# Mutating a nanobody against a Deinococcus DUF3006 protein

The target was a DUF3006 domain-containing protein from Deinococcus.

Target sequence: MADRFVIERFEEDLVVIEWHDRSLDLPRVWLPQAAQEGDHLKVIAKDGHVTFEIDAAATQQALQANQQALNALNAKDDGGDLDL

Starting nanobody, numbered sequentially along the chain: QVQLVESGGGLVQPGGSLRLSCAASGSTSRYNAHGWYRQAPGKQRELVAHIIIGIITSYADSVKGRFTISRDNAKNTVYLQMNSLKPEDTAVYYCNEGDLMGANGGTVAPGPDGSWGQGTQVTVSS

Backbone model:
């Protein structure tokens, strides 16, 4: 099980990150300027040097899983929601 | 103003263990990075370990696998668990608060507000 940092939202000079079951606030300047909500991040730390990178493959996998979950919910709603 | 107090040093035999503590006090802690450094007699102060936001850790090659840095946010305390100690680990150990300096991450650097403690002596000798 790999640690995953996922961008939840941006708040002025901070970004809210999900890590495991927790939300963390990081300075926005630590992240690549191209970073967006929903992006997954890799963190590389060695000898006091730290780099944050967007993990495009993990980001795309999460987007596909979210779409599949949404499709499943919509299928259930079509079957039972019309009690007008 | 943040004040840092190191403790937990002492005399220990090779192969032994010590746990250092760095307690922070003061009005606010705006720094997201904490570190342990050490200075042996006649040598320059060197990085031992960093922890960033209490989660992201980095170690000097000479201590990897033997030392573990951690932080207890509720106590504002940073720890350094030192196992399998060797004579070359003998030094005064200092803790520090700082931040990443740079864009897209960067290098951990000490804060400008005098974020060093007074140090705690670790001596590893038979």
């Amino acid at each position: 099980m790999a640690d995953r940092f996922v961008i939840e939202r941006f708040e002025e000079d901070l970004v809210v990150i999900e890590w495991h079951d927790r939300s963390l606030d990081l300075p926005r300047v630590w992240l690549p300027q191209a970073a967006q909500e929903g992006d997954h991040l890799k963190v590389i730390a060695k000898d006091g040097h730290v780099t944050f990178e967007i993990d495009a493959a993990a980001t795309q996998q999460a987007l596909q899983a979210n779409q599949q979950a949404l499709n499943a919910l919509n299928a259930k709603d079509d079957g039972g929601d019309l009690d007008l | 103003q943040v004040q840092l107090v190191e403790s937990g040093g002492g005399l220990v035999q090779p192969g032994g263990s010590l746990r250092l503590s760095c307690a922070a006090s003061g009005s606010t802690s705006r720094y997201n990075a904490h570190g342990w450094y050490r200075q042996a007699p006649g040598k320059q102060r060197e990085l031992v370990a960093h922890i960033i936001i209490g989660i992201i850790t980095s170690y000097a090659d000479s201590v990897k696998g033997r030392f573990t840095i951690s932080r207890d946010n509720a106590k504002n305390t940073v720890y350094l668990q030192m196992n399998s100690l060797k004579p070359e680990d003998t030094a005064v150990y200092y803790c520090n608060e700082g931040d990443l300096m740079g864009a897209n991450g960067g290098t951990v650097a000490p804060g400008p507000d005098g974020s060093w403690g007074q140090g705690t002596q670790v001596t590893v000798s038979s």

All structures and binding effects here are model predictions, and experiments might show otherwise.

## Serine in place of Asn32, leucine of Ala103, tyrosine of Thr107, leucine of Val108

Asn32 in CDR1 lay against target Trp30. In CDR3, Ala103 grazed target Val29, Thr107 hydrogen-bonded to target His49, and Val108 paired backbones with target Gly48. When these mutations were modelled, the complex was destabilized. No reliable pose emerged, leaving the responsible mutation unknown.

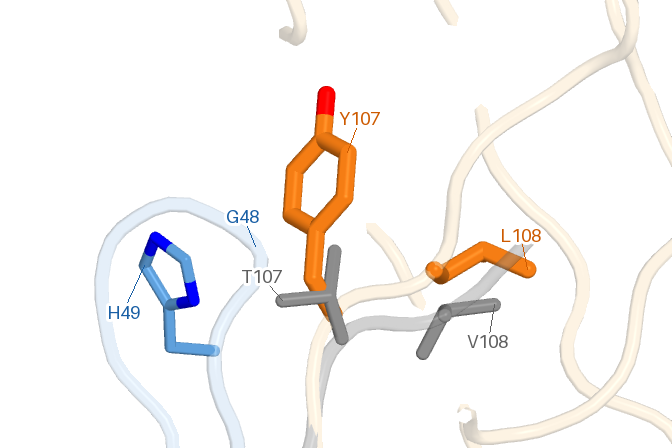
Tyrosine in place of Thr107 and leucine of Val108 near target Gly48 and His49, with old side chains gray, new ones orange and target residues blue. Dashes in these pictures mark polar contacts in a single prediction; the description keeps to bonds found in a majority of the models.

## Serine in place of Thr107

This mutation removed a methyl group from the residue bonded to target His49. Modelled in complex, the mutant seemed no different as a binder and was not kept. Serine preserved the bond, and binder Asn104 gained a backbone bond to target Phe52. The methyl was apparently dispensable here.

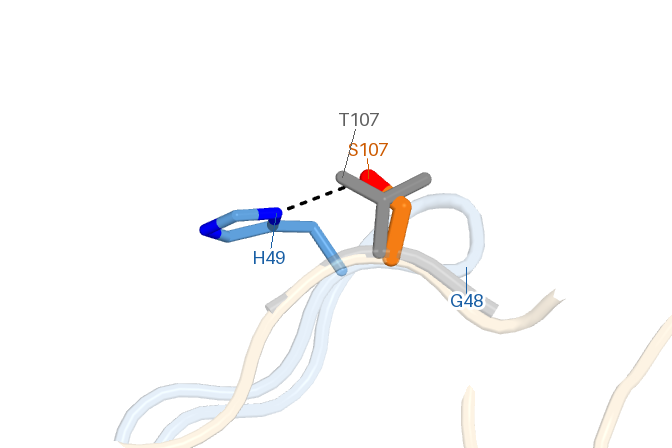
Serine in place of Thr107, with target Gly48 and His49.

## Glycine in place of Ser58

Ser58 in CDR2 rested on target Ala45 and Lys46 and bonded to the backbone of target Asp47. Grafting glycine onto the working design left its predicted grip essentially unchanged, and serine stayed. Glycine only brushed Ala45, and binder Leu47 lost contact with Asp47, but binder Tyr59 gained a backbone bond there, perhaps compensating.

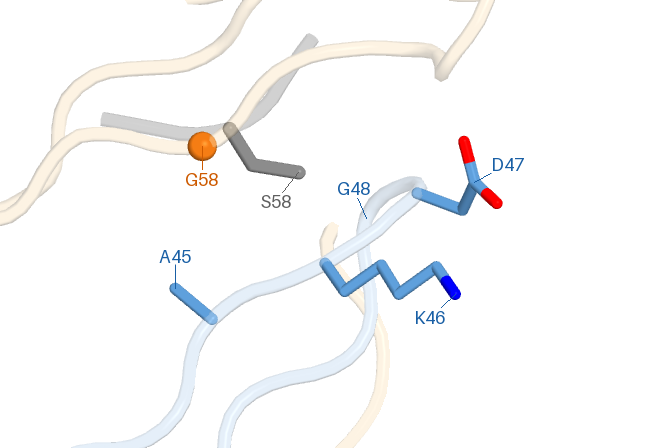
Glycine in place of Ser58, with target Ala45 through Gly48.

## Aspartate in place of Ile56, tyrosines of Asp99 and Ala103, threonine of Gly106

Ile56 in CDR2 packed against target Phe5, Val43 and Phe52. In CDR3, Asp99 and Ala103 skimmed target Trp30 and Val29, while the Gly106 backbone bonded to target His49 and Val50. The mutant was predicted to bind worse than the working design and found no dependable pose. Placing a charge against hydrophobic strand residues was one plausible cause.

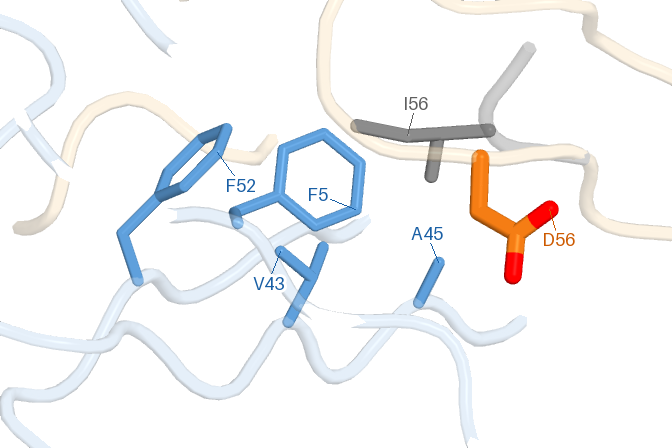
Aspartate in place of Ile56, with target Phe5, Val43, Ala45 and Phe52.

## Asparagine in place of Ser58, isoleucine of Leu100, proline of Asn104, glutamate of Gly106

Ser58 bonded to target Asp47, and Leu100 in CDR3 touched target Trp30 and Val50. Asn104 and Gly106 made backbone bonds to target Val29 and Val50, respectively. Predicted binding deteriorated, with no trustworthy pose. Proline lacks an amide hydrogen and glutamate is less flexible than glycine, so either might have disturbed the backbone pairing.

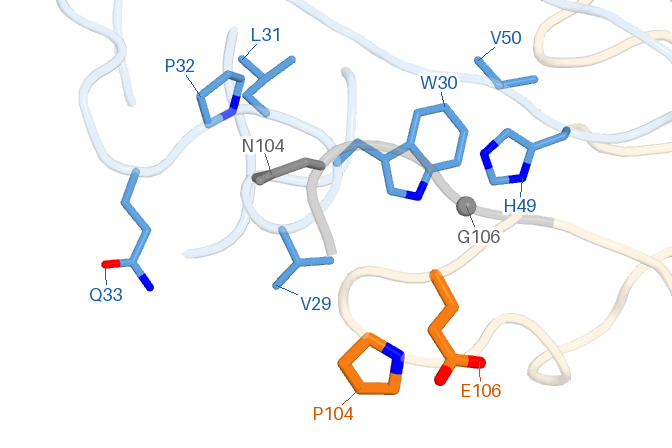
Proline in place of Asn104 and glutamate of Gly106, with target Val29 through Gln33, His49 and Val50.

## Tyrosine in place of Ile52, glutamine of Ile53, tryptophans of Ile55 and Ser58

These CDR2 isoleucines covered hydrophobic target residues: Ile52 met Trp30 and Val50, Ile53 met Leu26 and Trp30, and Ile55 met Trp19 and Leu24. Ser58 lay on target Ala45 and Lys46. Together, the mutations destabilized the modelled complex, and its pose became uncertain. Three added aromatic side chains may have crowded the surface.

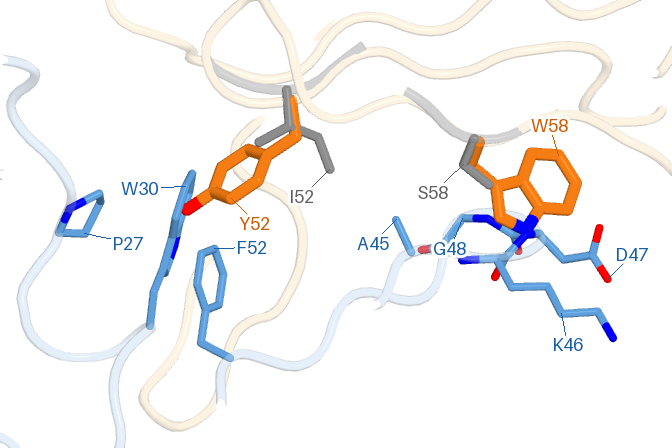
Tryptophan in place of Ser58 and tyrosine of Ile52, with target Pro27, Trp30, Ala45 through Gly48 and Phe52.

## Threonine in place of Asn104

Asn104 shared a backbone bond with Val29 in the target's short helix. The modelled mutant seemed about as good a binder and was not adopted. Threonine made no lasting contact, and binder Asn32, Gly105 and Thr107 lost interactions. Binder Tyr31, however, settled on target Pro27 and Trp30, possibly offsetting those losses.

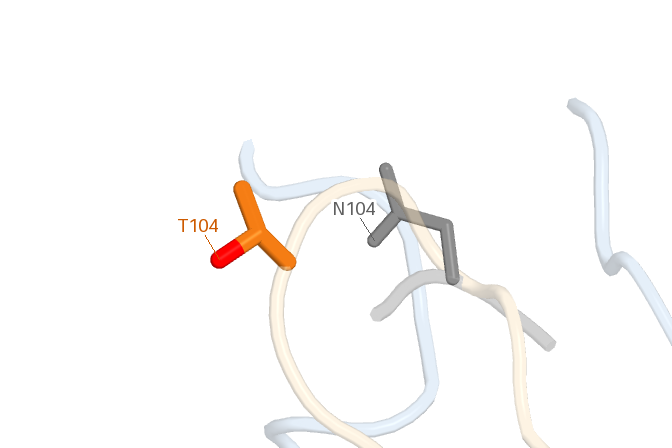
Close-up of threonine in place of Asn104.

## Serines in place of Ile53 and Thr57, threonine of Ile56, proline of Ala103

Ile53 packed against target Leu26 and Trp30, and Ile56 against target Phe5, Val43 and Phe52. Thr57 and Ala103 only grazed target Ala45 and Val29. Grafting on these mutations loosened the predicted grip and left no credible pose. Trading two isoleucines for smaller polar residues probably sacrificed hydrophobic packing.

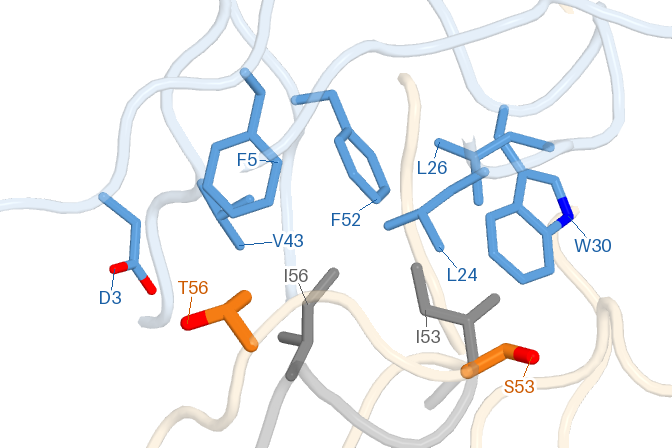
Threonine in place of Ile56 and serine of Ile53, with target residues including Phe5, Leu26, Trp30, Val43 and Phe52.

## Lysine in place of Arg30, aspartate of Ser58, valine of Ala103, isoleucine of Pro110

Arg30 in CDR1 and Pro110 in CDR3 had no stable contacts, Ala103 brushed target Val29, and Ser58 bonded to target Asp47. This mutant was predicted to bind better and became the working design.

The pose shifted. Ile110 packed on target Gly48 and paired backbones with it, perhaps helped by the amide hydrogen that proline lacked. Asp58 kept the bond to Asp47 despite their like charges, Lys30 grazed target Asp25, and Val103 made no persistent contact. Binder Tyr31 engaged target Asp25 through Pro27, while binder Asn32, Leu47 and Ile52 lost contacts. No single mutation could be credited.

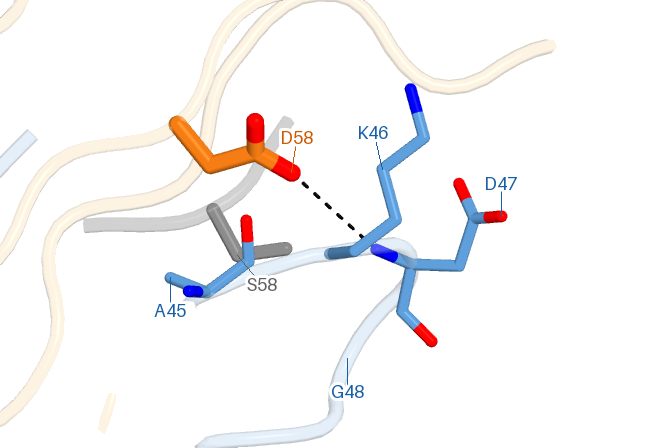
Aspartate in place of Ser58, with target Ala45 through Gly48.

## Aspartate in place of Gly105

Gly105 in CDR3 only skimmed target Val29 through Pro32. Predicted binding improved over the working design, and the mutation was carried forward. Aspartate lay against target Pro32 and bonded to the backbone of target Gln33. Binder Thr107 gained packing on target His49, although binder Gly106 lost a backbone bond to target Trp30. A carboxylate readily accepts bonds from backbone amides, which may have anchored CDR3 to this target loop.

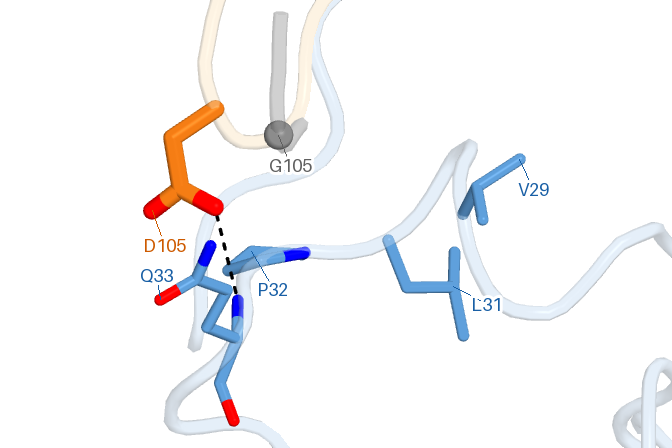
Aspartate in place of Gly105, with target Val29, Leu31, Pro32 and Gln33.

## Tryptophan in place of Asp58, tyrosine of Asp105, isoleucine of Gly106, serine of Ile110

Asp58 and Asp105 bonded to the target backbone at Asp47 and Gln33. Gly106 and Ile110 paired backbones with target Phe52 and Gly48. When this mutant was modelled, the complex was greatly destabilized and had no reliable pose. Four hydrogen-bonding positions changed at once, and bulk at position 106 was only one suspect.

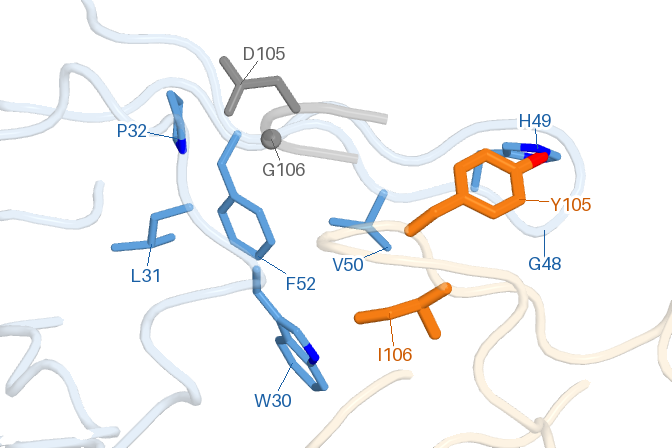
Isoleucine in place of Gly106 and tyrosine of Asp105, with target residues including Trp30, Pro32, Val50 and Phe52.

## Aspartate in place of Ile56, proline of Asp58, arginine of Gly106, phenylalanine of Ala109

Ile56 touched target Phe5 and Val43, Asp58 bonded to target Asp47, Gly106 paired with target Phe52, and Ala109 in CDR3 rested on target His49. The modelled mutant seemed a far weaker binder, without a convincing pose. Charge at position 56 and the loss of Gly106 had coincided in an earlier setback, and either could have contributed.

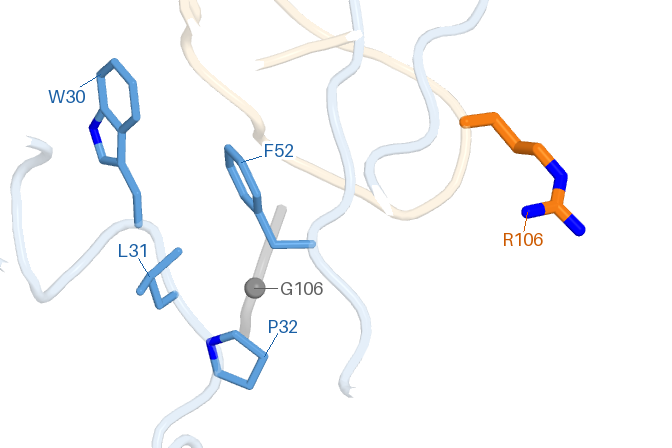
Arginine in place of Gly106, with target Trp30, Leu31, Pro32 and Phe52.

## Asparagine in place of Tyr31, leucine of Ile56, isoleucine of Thr57, tyrosine of Asp105

Tyr31 in CDR1 bonded to target Asp25 and covered target Leu26, Pro27 and Trp30. Ile56 met target Phe5 and Val43, Thr57 grazed target Ala45, and Asp105 bonded to target Gln33. Grafting these mutations onto the working design loosened its predicted grip.

Asn31 retained only Trp30, Leu56 exchanged Phe5 for target Val50, and Ile57 brushed target Met1. Tyr105 spread across target Val29 and Leu31 through Gln33 but lacked aspartate's hydrogen bond. Binder Thr107 also lost a bond to target Thr51. The broader packing and new backbone bonds from binder Gly106 apparently did not repay these losses.

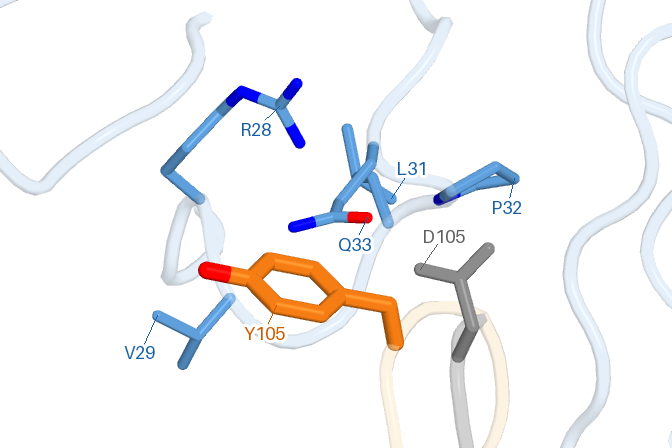
Tyrosine in place of Asp105, with target Arg28, Val29, Leu31, Pro32 and Gln33.

## Methionine in place of His34, proline of Gly102

Neither His34 in CDR1 nor Gly102 in CDR3 touched the target consistently. The mutant was predicted to bind better and became the working design. Pro102 packed against target Val29 and binder Val108 gained target Val50, although binder Tyr31 lost its bond to target Asp25 and its contact with target Leu26. Proline may have stiffened the loop while adding nonpolar contact. Met34 made no steady contact, but an indirect contribution remained possible.

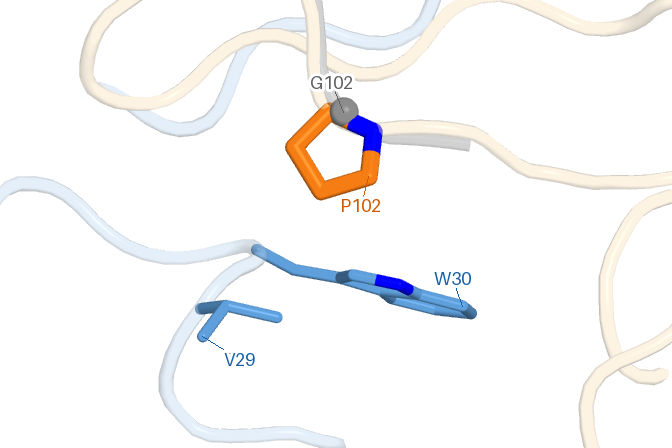
Proline in place of Gly102, with target Val29 and Trp30.

## Asparagine in place of Ile56, aspartate of Thr107

Ile56 packed against target Phe5 and Val43, while Thr107 lay on target His49 and bonded to target Thr51. Predicted binding deteriorated sharply. Asn56 bonded to the Val43 backbone and Asp107 to His49, but the earlier contacts of both positions disappeared, as did the packing of binder Ile110 on target Gly48. The new polar bonds were probably a poor exchange for nonpolar contact.

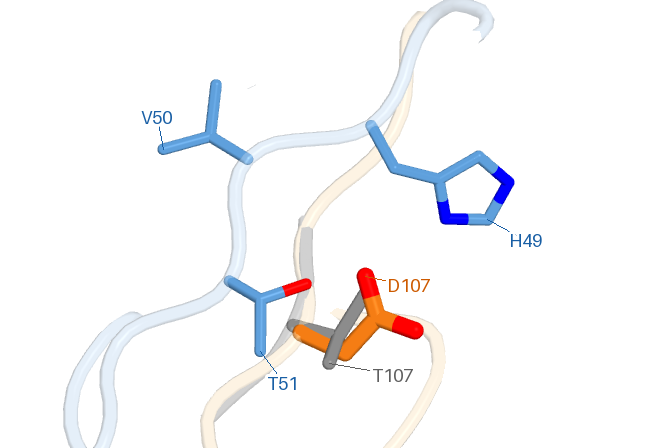
Aspartate in place of Thr107, with target His49, Val50 and Thr51.

## Serine in place of Asp58

Asp58 rested on target Ala45 and Lys46 and bonded to the backbones of target Asp47 and Gly48. When the original serine was restored, the modelled complex was essentially unaffected, and aspartate stayed. Serine kept only the Ala45 contact, suggesting that those bonds added little overall.

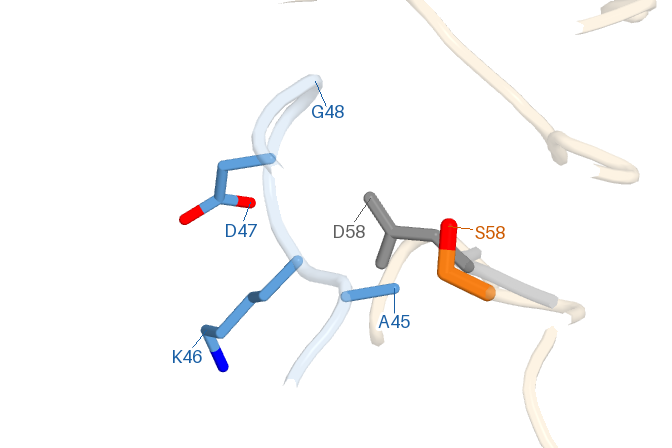
Serine in place of Asp58, with target Ala45 through Gly48.

## What the predictions favored

The best design differed from the start by Lys30, Met34, Asp58, Pro102, Val103, Asp105 and Ile110. It was predicted to bind far better, with moderate confidence in its interface.

Final sequence: QVQLVESGGGLVQPGGSLRLSCAASGSTSKYNAMGWYRQAPGKQRELVAHIIIGIITDYADSVKGRFTISRDNAKNTVYLQMNSLKPEDTAVYYCNEGDLMPVNDGTVAIGPDGSWGQGTQVTVSS

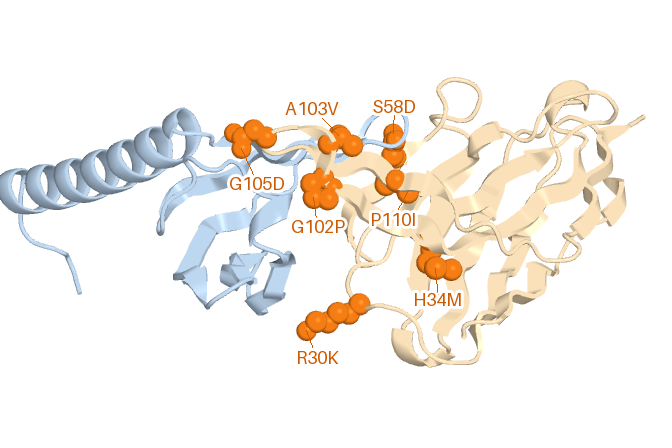
The final complex, with the target pale blue, the binder pale orange and side chains that differ from the start as orange spheres.

The predictions favored hydrophobic cover and backbone pairing. Binder Ile52, Ile53, Ile55 and Ile56 covered target Phe5, Trp19, Trp30, Val43 and Val50. The aromatic Tyr31 and aliphatic Leu100 also met target Trp30, and Pro102 met target Val29. In CDR3, Gly106, Val108 and Ile110 paired backbones with target Phe52, Val50 and Gly48, while a small hydroxyl side chain suited position 107 beside target His49. Aspartate at 105, reaching the backbone of target Gln33, was the only mutation shown to improve predicted binding by itself. Position 58 tolerated serine, glycine or aspartate in the backgrounds tested.

The models argued against polar replacements for the CDR2 isoleucines, especially Ile56, against any side chain at Gly106, and against tryptophan at 58. Each of these appeared only alongside other mutations, so these cautions remained inferences.